Designing a nanobody against a DjlA domain protein

The target is a co-chaperone DjlA N-terminal domain-containing protein from Oxalobacteraceae: MRTYPSNSHKAICRLLALTMIVDGRLAPQELKALHHSGLLRRLEISEDVFDETAGELCQDLLAGATDLDAGDVELDPELIDRLLGEVDSPLLRLLVLQGMLDIVRADKVIDHRERRLLRRATNAWTAVDESSLTGT

The starting binder is a nanobody: QVQLVESGGGLVQAGGSLRLSCAASGFTSDDYFAAWYRQAPGKEREWVAAIFFDDGETKYADSVKGRFTISRDNAKNTVYLQMNSLKPEDTAVYYCYVLSDGNYWGQGTQVTVSA

Structure prediction before any mutation:
Amino acid sequence: MRTYPSNSHKAICRLLALTMIVDGRLAPQELKALHHSGLLRRLEISEDVFDETAGELCQDLLAGATDLDAGDVELDPELIDRLLGEVDSPLLRLLVLQGMLDIVRADKVIDHRERRLLRRATNAWTAVDESSLTGT
Amino acid sequence: QVQLVESGGGLVQAGGSLRLSCAASGFTSDDYFAAWYRQAPGKEREWVAAIFFDDGETKYADSVKGRFTISRDNAKNTVYLQMNSLKPEDTAVYYCYVLSDGNYWGQGTQVTVSA
């Protein structure tokens, strides 16, 4: 799993893309269908950056032992925490949380992996004492 | 335009109780998560309690565990913070936060606990 600069558009896009695909097949065609939401416009992120990032995520998942293989427990918590750590601005964290929730609710198929990812992000970014506003 | 409105704050003696309420003043979609934060004079805002609306799970800061209870009335779309055994160090402005179709914050309600 490659590393992106903190608070970069690609760090944000990877979390959104992961939320879209965590419950499904790693099919590049489905990534393209999901980018037509309104979320990128709200975050001022170009569709080209999102599409490139979604492709990079797909490549990283296919290339490694980081495969989401064990159903509802396949997500490596340390990996997920590292990806969440790439967004450390409190304002961006709230925007990304809203985007992730919009993705989960727009998907008519209820998936526990999507809900688990959202729960982990919410816990990491909102349920800590003074450090919940890290990134000043 | 949705706005959260906190109520139930005020002055209370140490050992007393207060119940804070947080209600939306406009239309919202289904809520996912709510939390209470507080900010004492000269301190940074700190998390107090949280509730997830999908399964009802609650979480508390160590400083309030066993004394405070967060809850929700689904019929009224209102979040509560029951504060028991209040201490002077609980003196702060208390803010409600809700994550739903957006990020919503209340304006805050003052809680003052006298010795």

The site is mostly helical. It offers a hydrophobic patch (Leu94, Leu97, Leu101, Leu118), positive charges (Arg105, Arg115, Arg119), a polar stretch (Thr122, Asn123, Thr126) and a loop carrying Ala127 and Val128. Numbering runs sequentially along each chain, without an antibody scheme. All structures and outcomes here come from computation, not from experiment. Each variant is made from the running best, initially the starting nanobody.

1. What does F33L/F52L/S100A do, given that the binder's Phe33 in CDR1 rests on target Thr122 and Thr126, Phe52 in CDR2 lies against Arg119 and Thr122, and Ser100 in CDR3 grazes Leu101 and Arg105? The variant ranks about the same and is set aside. Leu33 only brushes Thr122 and Leu52 keeps just Arg119, while binder Tyr32 gains a hydrogen bond to Thr122, which may offset the lost packing.

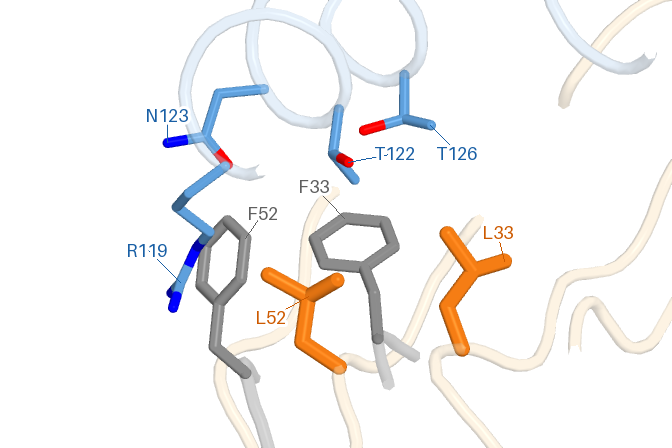
F52L and F33L beside target Arg119, Thr122, Asn123 and Thr126, with old side chains gray, new ones orange and target residues blue. The close-ups each come from a single predicted structure, whose polar contacts are dashed; the text follows the consensus of the predictions, so the two can differ.

2. How does F33Y/D55L/G102Q fare, changing the ring on the target's threonines, binder Asp55 with its salt bridge to Arg119, and binder Gly102 at the edge of Gln98? It ranks worse, and the model cannot place it reliably. Leucine cannot pair with arginine's charge, a plausible cost, but this variant does not separate the swaps.

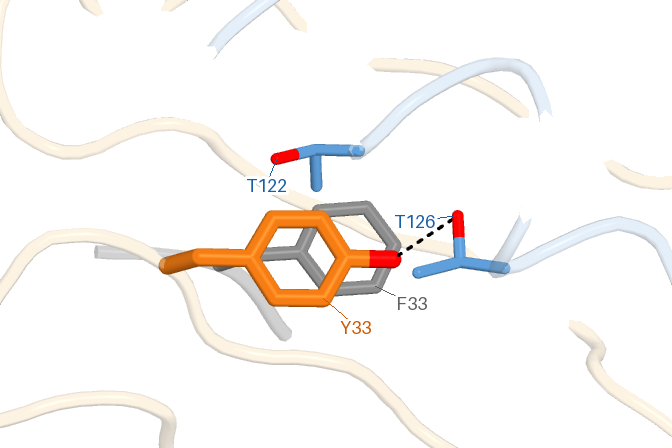
F33Y beside target Thr122 and Thr126.

3. What about F52Y alone, which adds a hydroxyl to the ring lying on target Arg119 and Thr122? Predicted binding is essentially unchanged, so the start remains the running best. Tyr52 keeps that packing and hydrogen-bonds to the side chain and backbone of target Asn123, which binder Lys59 now also touches. New hydrogen bonds need not bring a gain, perhaps because they replace bonds to water.

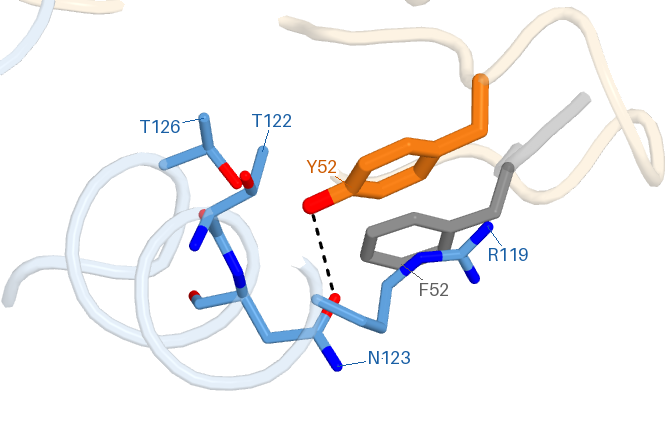
F52Y among target Arg119, Thr122, Asn123 and Thr126.

4. What follows from F33Y/Y97D, where binder Phe33 meets target Thr122 and Thr126, and Tyr97 in CDR3 covers target Leu94? By the model, the variant is far less likely to bind, and no dependable complex emerges. Aspartate would put a charge where a ring sheltered a leucine, probably a poor match.

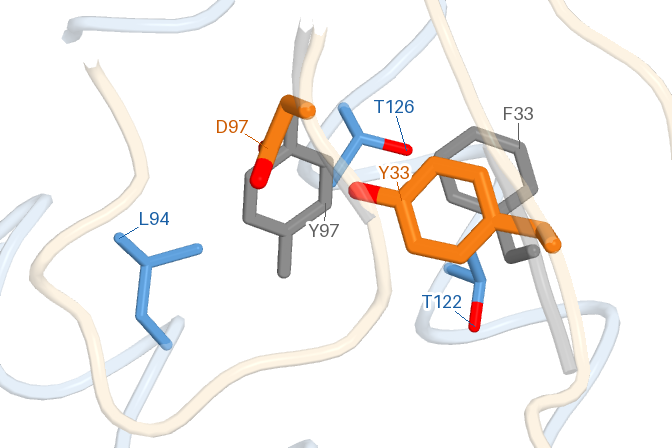
F33Y and Y97D, overlaid on the earlier design's pose, near target Leu94, Thr122 and Thr126.

5. And what does F33Y do by itself against those same threonines? It ranks better and becomes the running best. Tyr33 keeps the packing and adds a hydrogen bond to target Thr126, a likely source of the gain, while binder Lys59 meets Asn123. This points to Y97D as the damaging swap in variant 4, and to D55L, G102Q or both in variant 2.

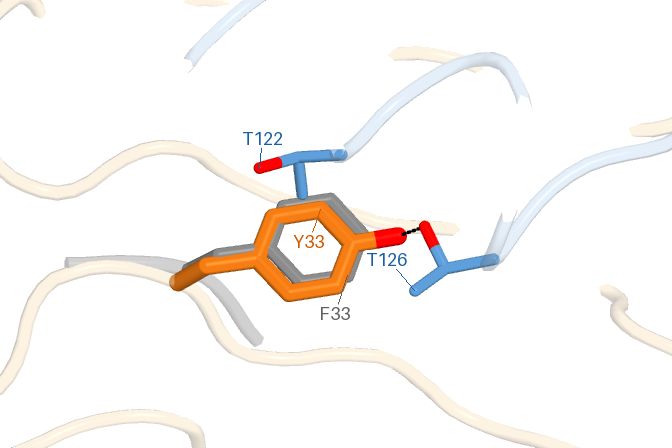
F33Y with target Thr122 and Thr126.

6. Where does Y33R/F52W/D55Y lead, replacing the binder's tyrosine bonded to Thr126, its phenylalanine on Arg119, Thr122 and Asn123, and its aspartate paired with Arg119? The variant is predicted to bind far more weakly. Its placement is uncertain, but removing an acid and adding a positive charge near the target's arginine seems unfavorable, and tryptophan may crowd the helix.

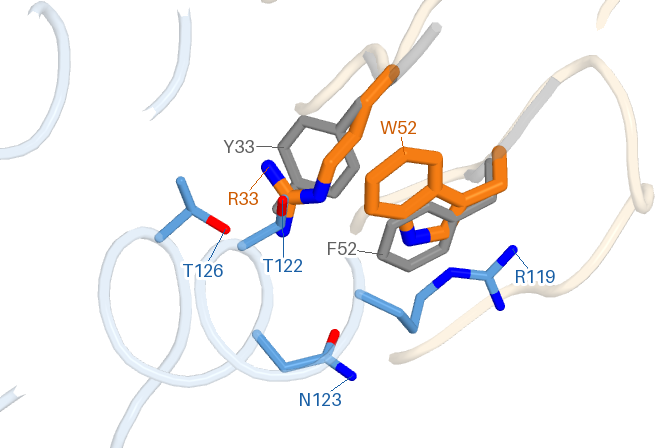
F52W and Y33R, overlaid on the earlier design's pose, near target Arg119, Thr122, Asn123 and Thr126.

7. What comes of D31P/Y33F/F52Y, when binder Asp31 skims target Arg105, Tyr33 bonds to Thr126, and Phe52 sits on Arg119, Thr122 and Asn123? This variant is more likely to bind, by the model, and all three swaps carry forward. Phe33 gives up the hydrogen bond but still packs, Tyr52 bonds to Asn123, and binder Tyr32 settles against Thr122. Only Pro31 distinguishes this design from variant 3, so it appears to help here. It hardly reaches Arg105 and may instead act by shaping CDR1.

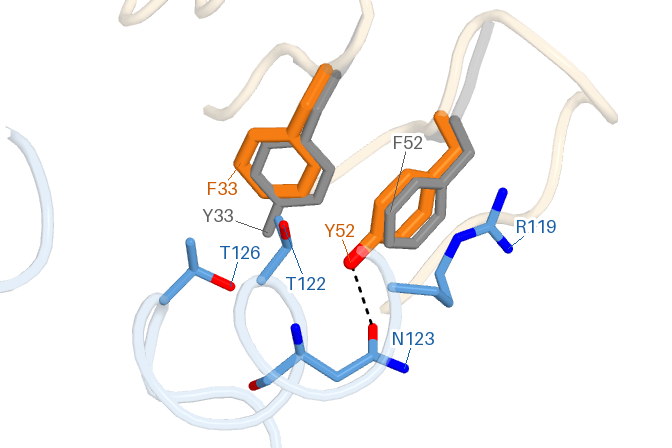
F52Y and Y33F beside target Arg119, Thr122, Asn123 and Thr126.

8. How does the binder respond to Y52A/D54S/D101G, which shortens Tyr52, bonded to target Asn123, along with Asp54, paired with Arg119, and Asp101, lightly touching Gln98? It ranks far worse, with no trustworthy arrangement on the target. Losing both a ring and a charge around Arg119 is a likely cause, though glycine could also loosen CDR3.

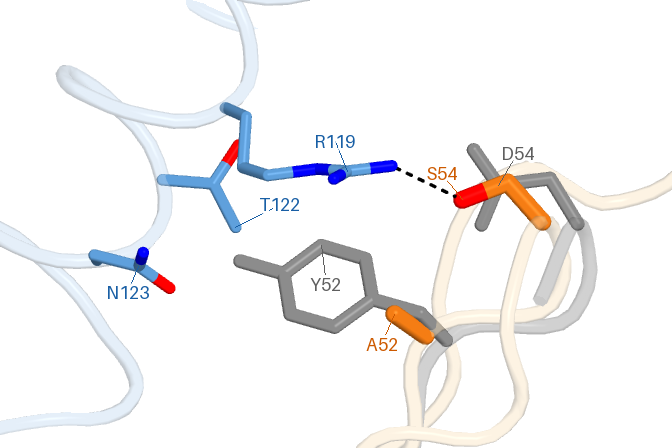
Y52A and D54S with target Arg119, Thr122 and Asn123.

9. What is the effect of S29D/D55W/K59F, where binder Ser29 grazes target Arg105, Asp55 pairs with Arg119, and Lys59 leans on Val128? Predicted binding is much weaker, and the model finds no convincing fit. As in variants 2 and 6, Asp55 is gone, which suggests that its salt bridge matters, although other swaps accompany it each time.

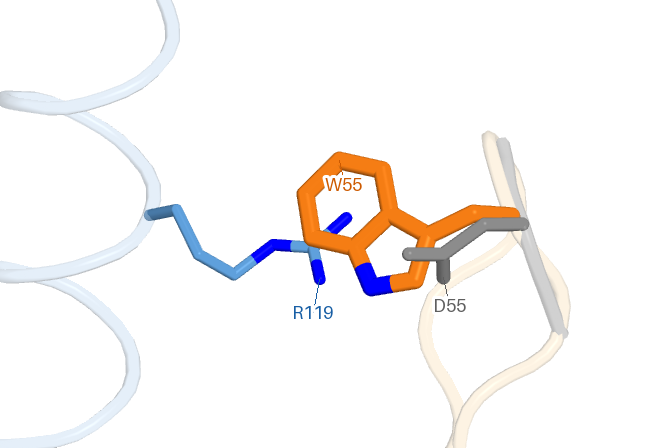
D55W, overlaid on the earlier design's pose, beside target Arg119.

10. What happens with S29Y/L99N, which alters the serine near target Arg105 and the CDR3 leucine nestled against target Leu97, Gln98 and Leu101? The model rates this variant far less likely to bind and leaves its position unresolved. Asparagine is close to leucine in size but polar, so it probably suits the hydrophobic patch poorly. Tyr29 may contribute too.

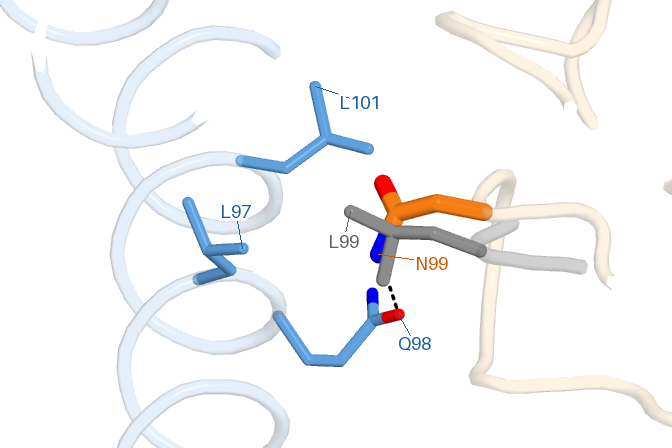
L99N beside target Leu97, Gln98 and Leu101.

11. How does F33L/Y52F/N103Q compare, given that binder Phe33 rests on the threonines, Tyr52 bonds to Asn123, and Asn103 both touches target Leu94 and hydrogen-bonds to its backbone? It ranks far worse, and its contacts cannot be read with confidence. Leu33 is tolerated in variant 1 and Phe52 in the start, so suspicion falls on the longer Gln103 missing the backbone bond, or on several losses adding up.

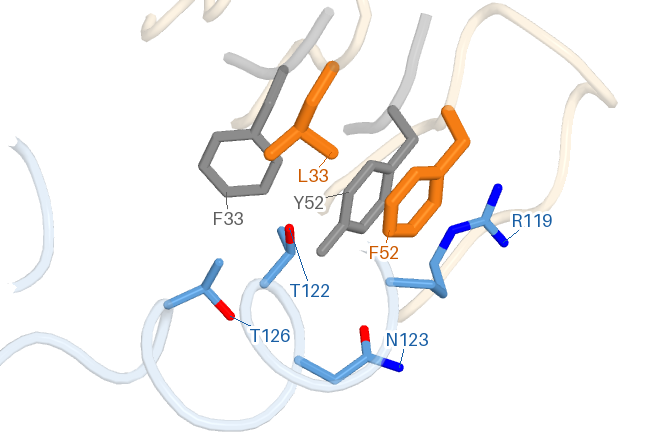
Y52F and F33L among target Arg119, Thr122, Asn123 and Thr126.

12. What does D54E/D101R/N103S bring, changing the binder's acid paired with Arg119, its acid bordering Gln98, and its asparagine on Leu94? The variant is predicted to bind far more weakly. Glu54 pairs with target Arg115 instead, Arg101 merely brushes Gln98, Asp102 and Arg105, and Ser103 loses the backbone bond and most contact with Leu94. Binder Tyr32 also leaves Thr122. Side-chain length may therefore matter at 54 and 103, though neither swap is isolated.

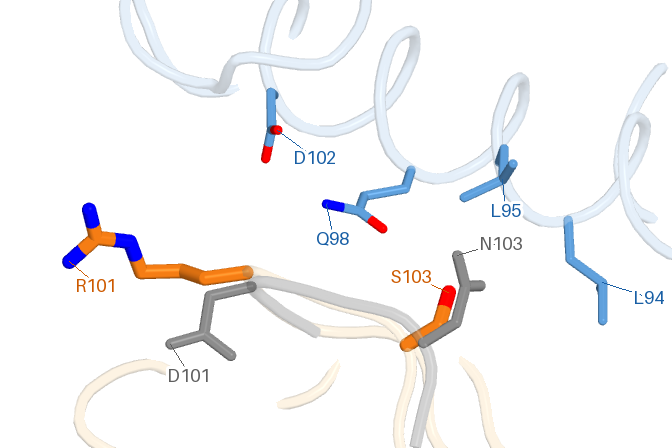
N103S and D101R near target Leu94, Leu95, Gln98 and Asp102.

13. What of Y52K/Y97K/L99Q, where binder Tyr52 lies along target Arg119, Thr122 and Asn123, Tyr97 covers Leu94, and Leu99 meets Leu97, Gln98 and Leu101? Binding is far less likely, by the model, which settles on no clear complex. Charged or polar groups replace rings and a leucine, probably weakening the packing, and Lys52 could repel Arg119.

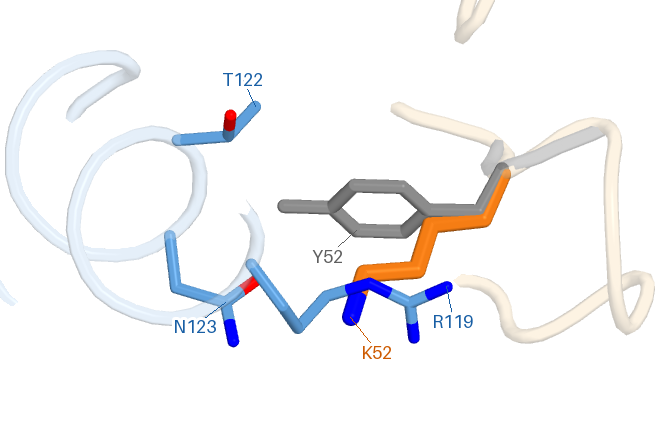
Y52K, overlaid on the earlier design's pose, with target Arg119, Thr122 and Asn123.

14. How does P31D/L99Y/G102Q turn out, with binder Pro31 just reaching target Arg105, Leu99 on the leucine patch, and Gly102 skirting Gln98? It ranks far worse and has no reliable placement. Tyrosine may be too bulky for the space Leu99 fills. However, Pro31 is lost and G102Q recurs from variant 2, so the cause stays open.

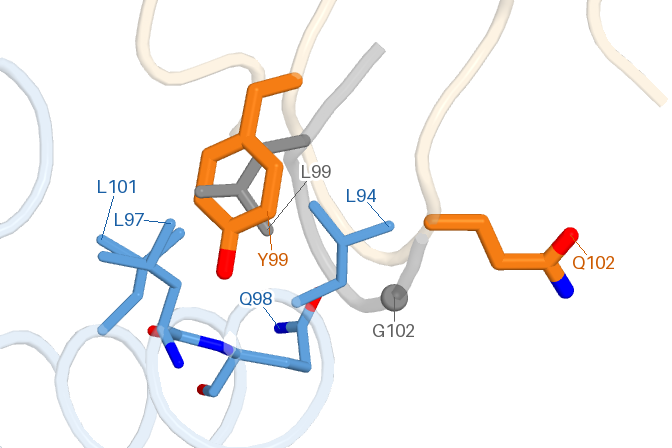
L99Y and G102Q beside target Leu94, Leu97, Gln98 and Leu101.

15. What results from P31W/G102S, which replaces that same proline by target Arg105 and glycine by Gln98? The variant is predicted to bind more tightly and becomes the running best. Trp31 and Ser102 still only graze those residues, so the contacts do not explain the gain, and neither swap can be credited alone. Proline is evidently not required at 31, where losing the original aspartate may be what counts.

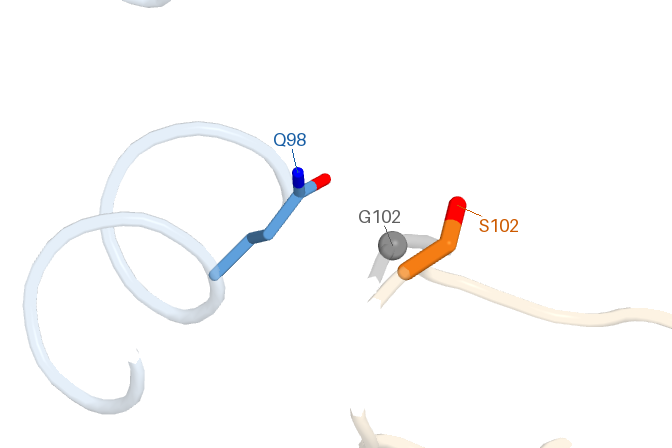
G102S beside target Gln98.

The best design overall is variant 15, which carries D31W/F52Y/G102S relative to the start, ranks far better than it, and has a confidently predicted interface: QVQLVESGGGLVQAGGSLRLSCAASGFTSDWYFAAWYRQAPGKEREWVAAIYFDDGETKYADSVKGRFTISRDNAKNTVYLQMNSLKPEDTAVYYCYVLSDSNYWGQGTQVTVSA

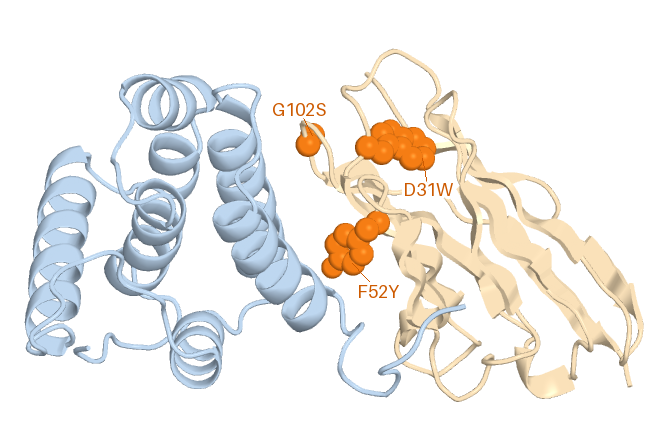
The whole final complex, with the target pale blue, the binder pale orange and the side chains that differ from the start as orange spheres.

The predictions favor a binder that meets the target's arginines with acids and its helical surface with rings. In the final model, binder Asp54, Asp55 and Glu57 surround Arg119, and Asp54 also reaches Arg115. Tyr52 lies along that helix and bonds to Asn123, although its hydroxyl alone brings no gain. Either phenylalanine or tyrosine suits binder position 33 over Thr122 and Thr126. From the framework, Tyr37 bonds to the backbone of Thr126, and Trp47 covers Ala127 and Val128.

On the target's leucine patch, the predictions favor keeping aromatic Tyr32 and Tyr97, a compact hydrophobic Leu99, and Asn103 with its bond to the Leu94 backbone. The room for change appears to lie at the rim, where binder Trp31 and Ser102 are favored together. The clearest thing to avoid is aspartate at 97. Combined swaps also argue, less directly, against polar or bulky residues at 99, small or positive ones at 52, glutamine at 102, and replacing Asp54, Asp55 or Asn103.